Biochemist: A tryptophan stands in a helix at this site on the target, a DUF3074 domain-containing protein from Yarrowia, and facing it is a 64-residue minibinder.

The target sequence is MFSLREKSRDTLPLETTAVDAAAALISTVPTDWTFVKEYNYPGVPPVKTYRRELAGEPWFVRVSEHKDPNERPYDLFEKFRQGLLVNHTSNEVQYIPMLQGFEQVGHCREYENLVVHYKFPIGLANRKMAVWLLATSLPDEFYIIQFPADNVVDGFKAVYMSVENVRLEGDTVRWTMAQTSDARGFLPRWIQNQSISSAIAQDVQHFVDWVKEKEEEELLLEG

The binder starts as MSIAIAALISLIFGLDEDEDVKIDEKQLEALIKFLKDYFPNDPEIYEFLKRYLREIYERQKRRQ

In silico complex, binder last:
Amino acid sequence: MFSLREKSRDTLPLETTAVDAAAALISTVPTDWTFVKEYNYPGVPPVKTYRRELAGEPWFVRVSEHKDPNERPYDLFEKFRQGLLVNHTSNEVQYIPMLQGFEQVGHCREYENLVVHYKFPIGLANRKMAVWLLATSLPDEFYIIQFPADNVVDGFKAVYMSVENVRLEGDTVRWTMAQTSDARGFLPRWIQNQSISSAIAQDVQHFVDWVKEKEEEELLLEG
Amino acid sequence: MSIAIAALISLIFGLDEDEDVKIDEKQLEALIKFLKDYFPNDPEIYEFLKRYLREIYERQKRRQ
């Protein structure tokens, strides 16, 4: 179901099929996965990372559990929904340092077809990826699923697949994101394991910091 | 997004293989500083990539 095999309009699964498969994959975390490292950033709950080989592809997942300091878990979940579910890619461009921007190049049923651009720090040739993005809301949880898309792009193309879930469980918002990618070139395994784990874990810090910045901006404008 | 850093690392390895992609000393130092700031909790990754980039740069410089 989930792999780096690029999809066209004709090979995209139905929304319910994709969501059921995503729920099944997320349910295996962390039990069927190998622990890599725990990351602890200021103001952020522990981010645990794991890896697993699936059908010959290296998958990495991160898990973090968030609690609202004011004991308002539904308000916290709403922050996640507004930040991650609503305008997913547009928001990521704001908080992920290397994302330059994106273009919507089409759609198919519930899927948006996007081409995403990377900004490298020294003006080197940028990279692109093409995805089919599915964003699905359910009671007390949501999924973001990105299938690699077969779009022809100018320049260097990276192939990416991700499954992301945010679930409100009691007083805790649980954030799980699993991904695999073919970012061209050959990585020594120890570099791959640690660098990808570090990168996916840091996005939690970037998101948390970004939410705080947006809240501070709103208070200043109101105030 | 992990793909961005994996793409950057893949780019670094690709610099060794692609003679048409060259960096100058200013770009080298900027990239090294970026890697240091990006991997504060993973010094082994930073040190490996820093050494590898310097080796690539020196090889590219000798071919000019």

How do they meet?

Structural biologist: The binder's first helix lies against target Tyr118 and Phe120, its second passes Met98 and Ile122, and its third reaches that tryptophan, Trp190. Every structure and every verdict on binding here comes from computation, not measurement.

Biochemist: Each variant is compared with the parent sequence, the best so far. What happens with binder glutamine 27 to leucine and aspartate 42 to serine?

Structural biologist: The pair is computed to be unfavorable. In the parent, Gln27 hydrogen-bonds to the backbone of target Ile122, while Asp42 forms a salt bridge with target Lys37. Leucine cannot make that bond and serine has no charge, but with no reliable pose for the variant, either explanation is tentative.

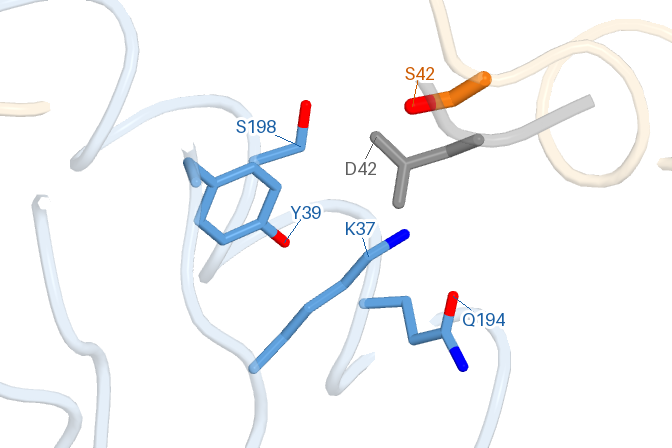
Aspartate 42 to serine near target Lys37, Tyr39 and Ser198, with the old side chain gray, the new one orange and target residues blue. Throughout, dashed lines are the polar contacts of just the one model drawn; the text counts only contacts that most of the models share.

Biochemist: And phenylalanine 39 to glutamine?

Structural biologist: The modelled interface deteriorates sharply. Phe39, in a binder loop, rests against target Ser195 and Ser198. The variant cannot be placed with confidence, but a flexible amide is probably a poor substitute for that broad ring.

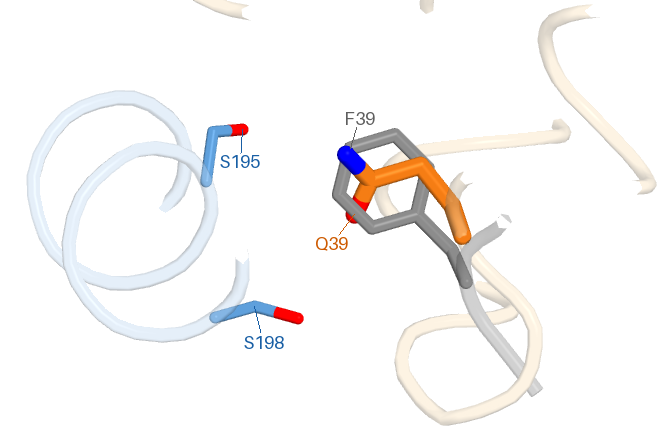
Phenylalanine 39 to glutamine beside target Ser195 and Ser198.

Biochemist: What about alanine 7 to methionine, in the first helix?

Structural biologist: That is computed to be favorable. Alanine touches only target Phe120, whereas methionine also reaches Tyr118, Arg127, Ala158 and Ala183. Its long, pliable side chain seems to fill a largely nonpolar space that alanine leaves empty. Met7 joins the parent sequence.

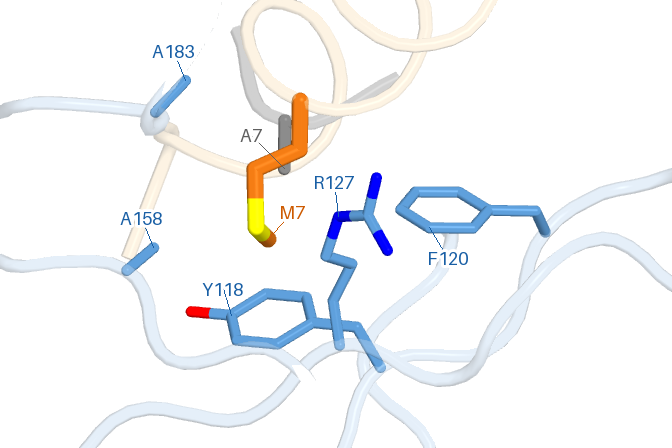
Alanine 7 to methionine among target Tyr118, Phe120, Arg127, Ala158 and Ala183.

Biochemist: Take leucine 8 to phenylalanine, serine 10 to valine and asparagine 41 to glutamine together.

Structural biologist: The modelled interface improves, and all three carry forward. Phe8 keeps leucine's contacts with target Phe120 and Pro121 and adds Leu124. Val10 sits against target Gly185, as serine does. Gln41 retains contact with target Lys37 and Tyr39 and adds a hydrogen bond to the Asn40 backbone. Both the extra nonpolar surface and the new bond may help, but their effects cannot be separated.

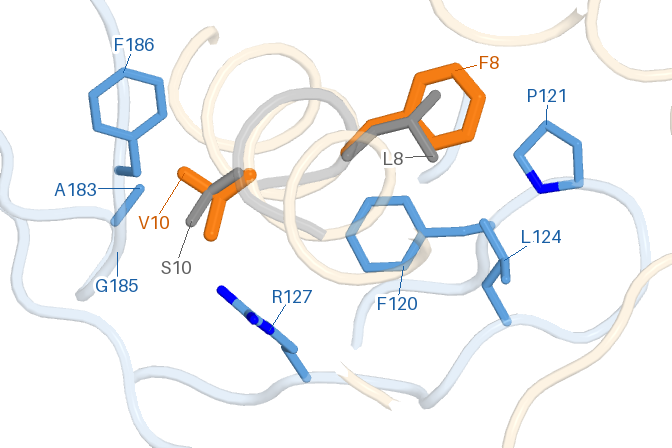
Leucine 8 to phenylalanine and serine 10 to valine near target Phe120, Pro121, Leu124 and Gly185.

Biochemist: In the second helix, how do glutamine 27 to aspartate and phenylalanine 34 to asparagine fare?

Structural biologist: They are computed to be strongly unfavorable. Asp27 still touches target Ile122, but Asn34 keeps only Pro121 of the Met98 and Pro121 surface that phenylalanine covers. Putting a charge and a small amide against nonpolar residues plausibly costs more in shed water than it returns.

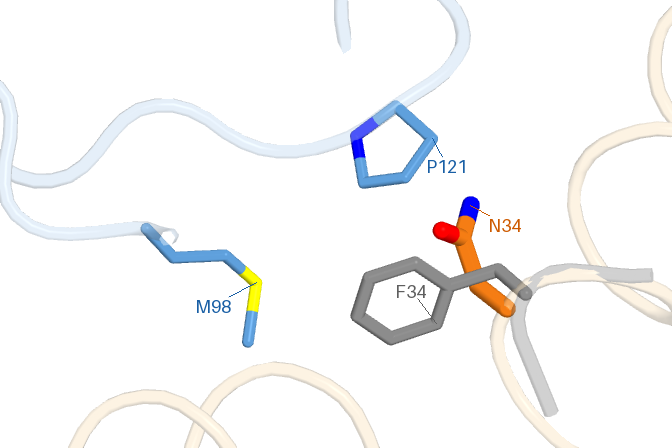
Phenylalanine 34 to asparagine beside target Met98 and Pro121.

Biochemist: Suppose we have alanine 6 to arginine with phenylalanine 39 to leucine.

Structural biologist: There is a large deterioration in the modelled interface. Ala6 just meets target Ile196, while arginine extends to hydrogen-bond with Ser181 and Gln192. Leu39 keeps target Ser195 but loses Ser198. New hydrogen bonds do not guarantee a gain: confining arginine's charge may be costly, and so may losing the ring at 39.

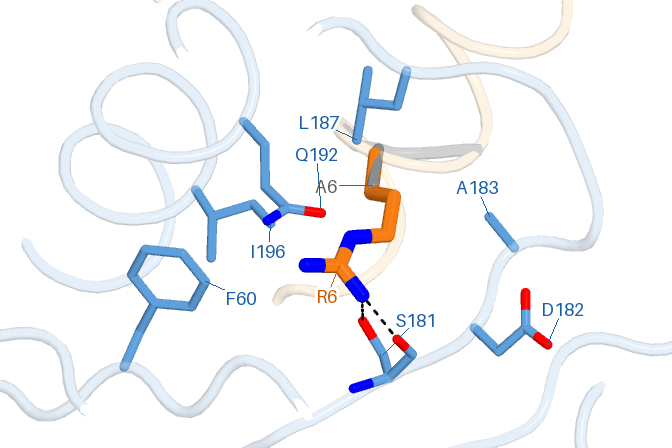
Alanine 6 to arginine near target Ser181, Gln192 and Ile196.

Biochemist: What of serine 2 to alanine, isoleucine 5 to leucine and alanine 30 to isoleucine?

Structural biologist: This variant is computed to be unfavorable. Ala2 gives up serine's hydrogen bond to target Gln179 and its contacts with Ala199 and Ile200, touching Ile196 instead. Leu5 trades target Ser195 for Met98, and Ile30 makes firmer contact with Ile122. The lost hydroxyl is a plausible cause, though it is not isolated.

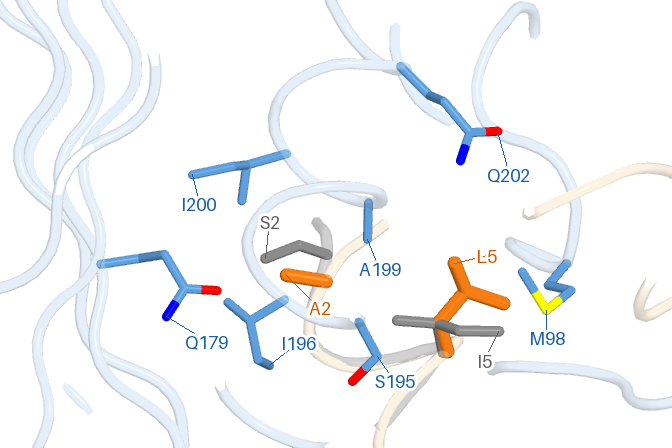
Serine 2 to alanine and isoleucine 5 to leucine near target Met98, Gln179, Ile196 and Ala199.

Biochemist: And methionine 7 to lysine alone?

Structural biologist: With that mutation the modelled interface deteriorates. Lysine forms a salt bridge with target Asp182 and keeps Ala158, but leaves Tyr118, Phe120, Arg127 and Ala183. Together with the alanine comparison, this suggests that the space needs nonpolar filling as well as length.

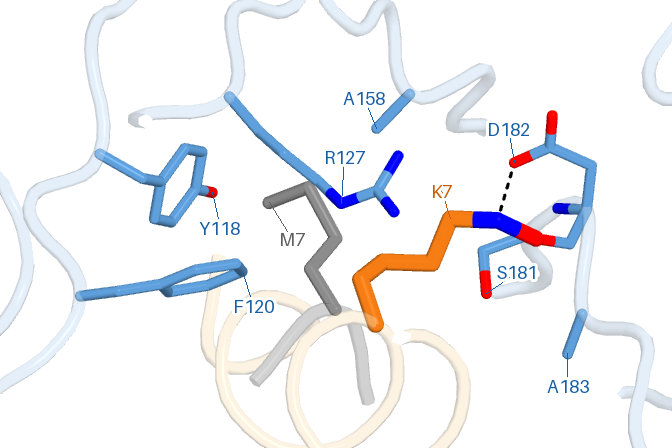
Methionine 7 to lysine near target Tyr118, Phe120, Ala158 and Asp182.

Biochemist: Consider serine 2 to tryptophan, glutamine 41 to valine and glutamate 44 to asparagine.

Structural biologist: The set is computed to be highly unfavorable. Trp2 loses the bond to target Gln179 and spreads toward Ser181, Leu187 and Gln192, while binder Met1 leaves target Tyr118, Met129 and Tyr160. Val41 swaps the contacts around target Lys37 for Ser195, and Asn44 loses what was only a faint contact. The bulky ring may be dislodging the binder's N-terminus.

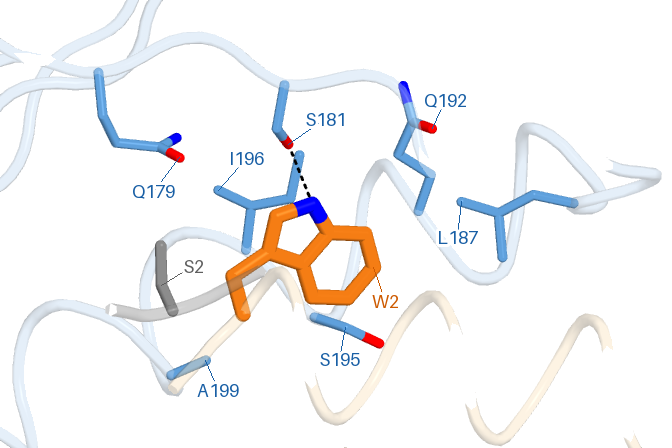
Serine 2 to tryptophan near target Gln179, Ser181, Leu187 and Gln192.

Biochemist: How about methionine 1 to isoleucine, serine 2 to phenylalanine and glutamine 41 to histidine?

Structural biologist: The modelled interface deteriorates greatly. Met1 nestles against target Tyr118, Met129 and Tyr160, whereas the shorter, branched isoleucine only grazes the target. Phe2 meets target Tyr160 and has no bond to Gln179, and His41 moves to target Tyr41. The whole binder shifts, so the loss is hard to assign to any one mutation.

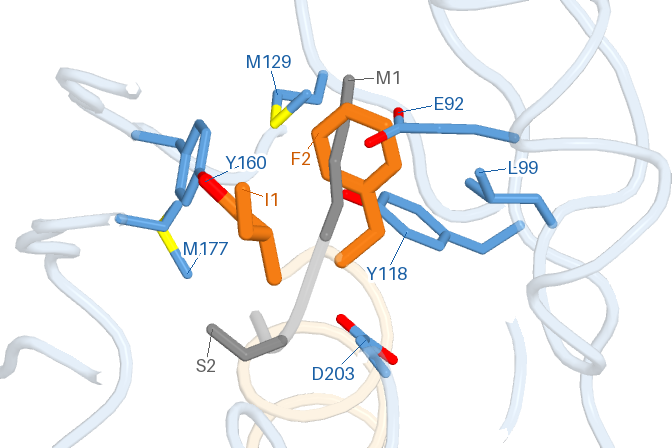
Methionine 1 to isoleucine and serine 2 to phenylalanine near target Tyr118, Met129 and Tyr160.

Biochemist: What does alanine 4 to arginine do?

Structural biologist: It is computed to be very unfavorable. Ala4 fits against target Met98 and Tyr118. Arginine gains a salt bridge with target Asp203 but loses Tyr118, and binder Met1, Ile3 and Met7 each give up some packing. A long, charged side chain probably keeps the helix from seating closely.

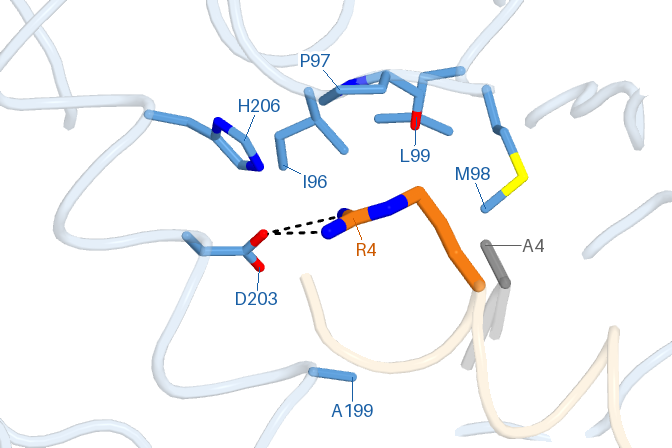
Alanine 4 to arginine near target Ile96, Met98 and Asp203.

Biochemist: And alanine 4 to leucine, with tyrosine 38 to threonine?

Structural biologist: Here the modelled interface deteriorates. Leu4 touches the same target residues as alanine. Thr38 keeps the backbone hydrogen bond to target Gln202 but lacks tyrosine's packing against Met98, Ala199 and Gln202. Either the missing ring or crowding at position 4 could be responsible.

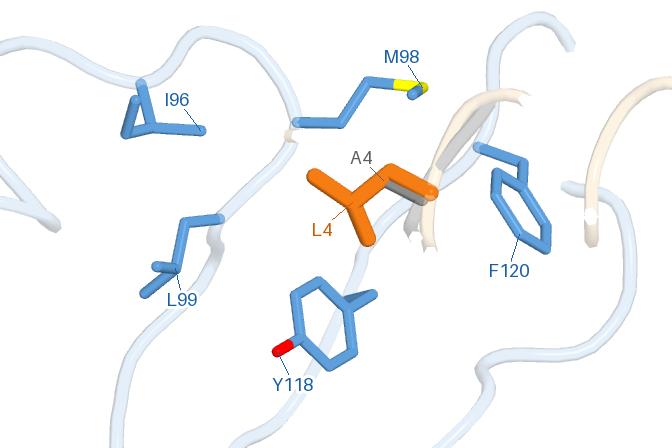
Alanine 4 to leucine beside target Met98 and Tyr118.

Biochemist: Now take isoleucine 9 to methionine, phenylalanine 39 to threonine and glutamine 41 to serine.

Structural biologist: Together they are computed to be markedly unfavorable. No dependable pose emerges, so only the parent's contacts are known: Ile9 with target Leu187 and Ile191, Phe39 with Ser195 and Ser198, and Gln41 around Lys37. The result is consistent with the other replacements of Phe39, without proving that position responsible.

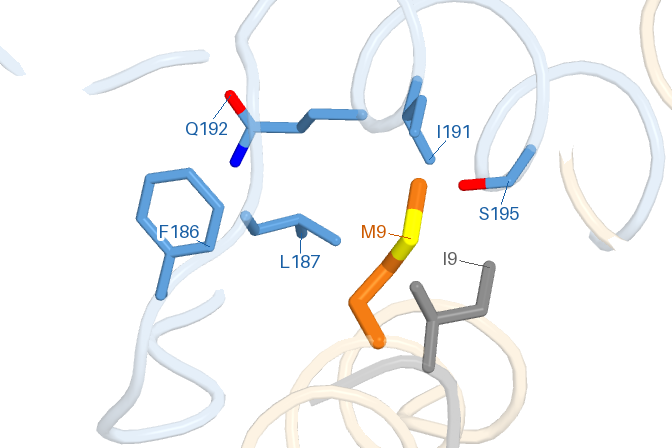
Isoleucine 9 to methionine near target Leu187 and Ile191, with the variant laid onto the parent's pose.

Biochemist: What comes of leucine 11 to glutamine and glutamate 44 to aspartate?

Structural biologist: The modelled interface improves, and both enter the parent sequence. Gln11 gives up target Phe120, keeps Leu124 and Arg127, and hydrogen-bonds to the Ala125 backbone. Asp44, like glutamate, merely brushes target Trp190. An amide satisfying a loop's backbone is the likelier explanation, though neither mutation appears alone.

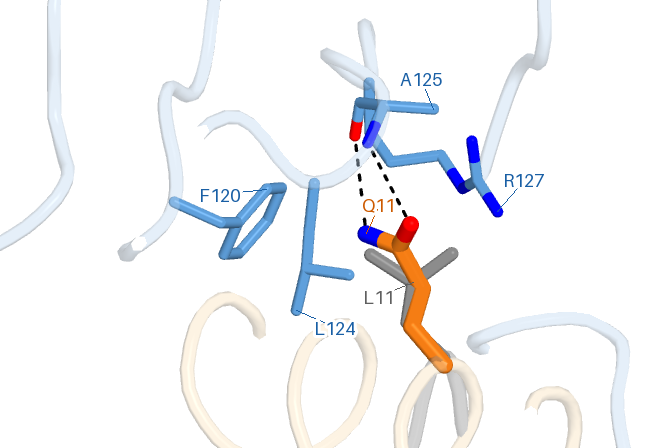
Leucine 11 to glutamine near target Phe120, Leu124, Ala125 and Arg127.

Biochemist: How do phenylalanine 13 to methionine and isoleucine 23 to phenylalanine compare?

Structural biologist: That combination is computed to be unfavorable. Met13 keeps target Phe186 and Pro188 but loses Ile191, and Phe23 loses isoleucine's slight contact with target Ile122. The ring at 13 may simply cover this nonpolar patch better.

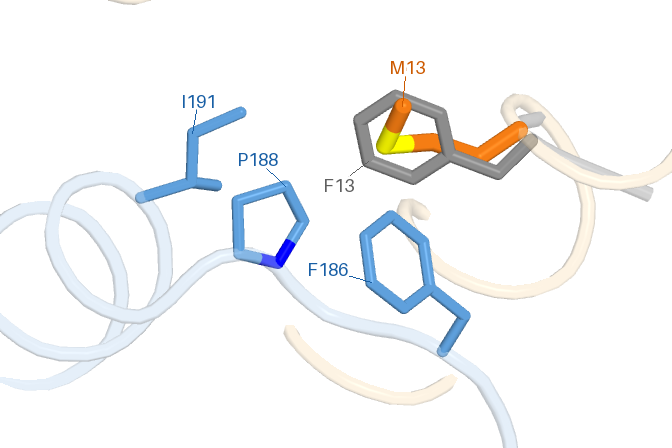
Phenylalanine 13 to methionine beside target Phe186, Pro188 and Ile191.

Biochemist: And isoleucine 3 to arginine with aspartate 42 to tryptophan?

Structural biologist: The modelled interface deteriorates severely. In the parent, Ile3 lies against target Tyr118, Tyr160 and Ser181, and Asp42 bonds to Lys37, Tyr39 and Ser198. The variant's placement is uncertain, but it presumably suffers from a charge at a nonpolar position, the lost salt bridge, or both.

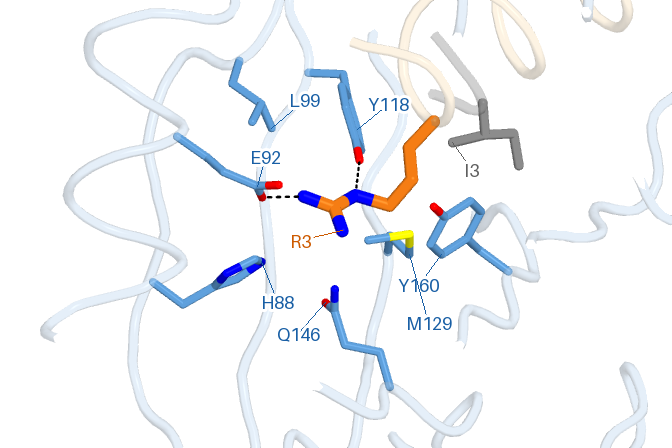
Isoleucine 3 to arginine near target Tyr118, Met129 and Tyr160.

Biochemist: Which design is best overall?

Structural biologist: The one with Met7, Phe8, Val10, Gln11, Gln41 and Asp44. Its interface is confidently predicted and is computed to be far more favorable than the starting one.

Its sequence is MSIAIAMFIVQIFGLDEDEDVKIDEKQLEALIKFLKDYFPQDPDIYEFLKRYLREIYERQKRRQ

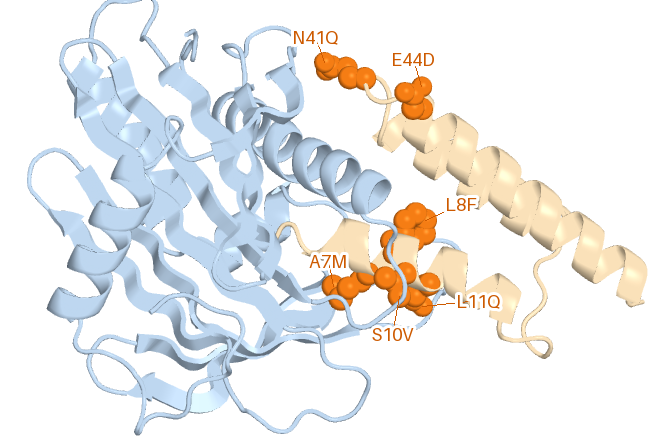
The whole final complex, with the target pale blue, the binder pale orange and side chains that differ from the start as orange spheres.

Biochemist: So what does this target want from a binder?

Structural biologist: The predictions favor a closely seated, mostly nonpolar first helix. The clearest single-mutation evidence is for methionine at binder position 7, against target Tyr118 and Phe120, little alanine at 4, and phenylalanine at 39, over target Ser195 and Ser198.

Combined mutations suggest keeping Met1, a small Ser2 and a nonpolar Ile3, along with aromatic rings at binder positions 8, 13, 34 and 38. Polar groups appear to belong where they have partners without displacing packing: Gln11 at the target's Ala125 backbone, and Gln41 and Asp42 around target Lys37. The predictions argue against bulk at position 2, stripping away those rings, and long positive side chains at 4 or 7, even when they gain a salt bridge.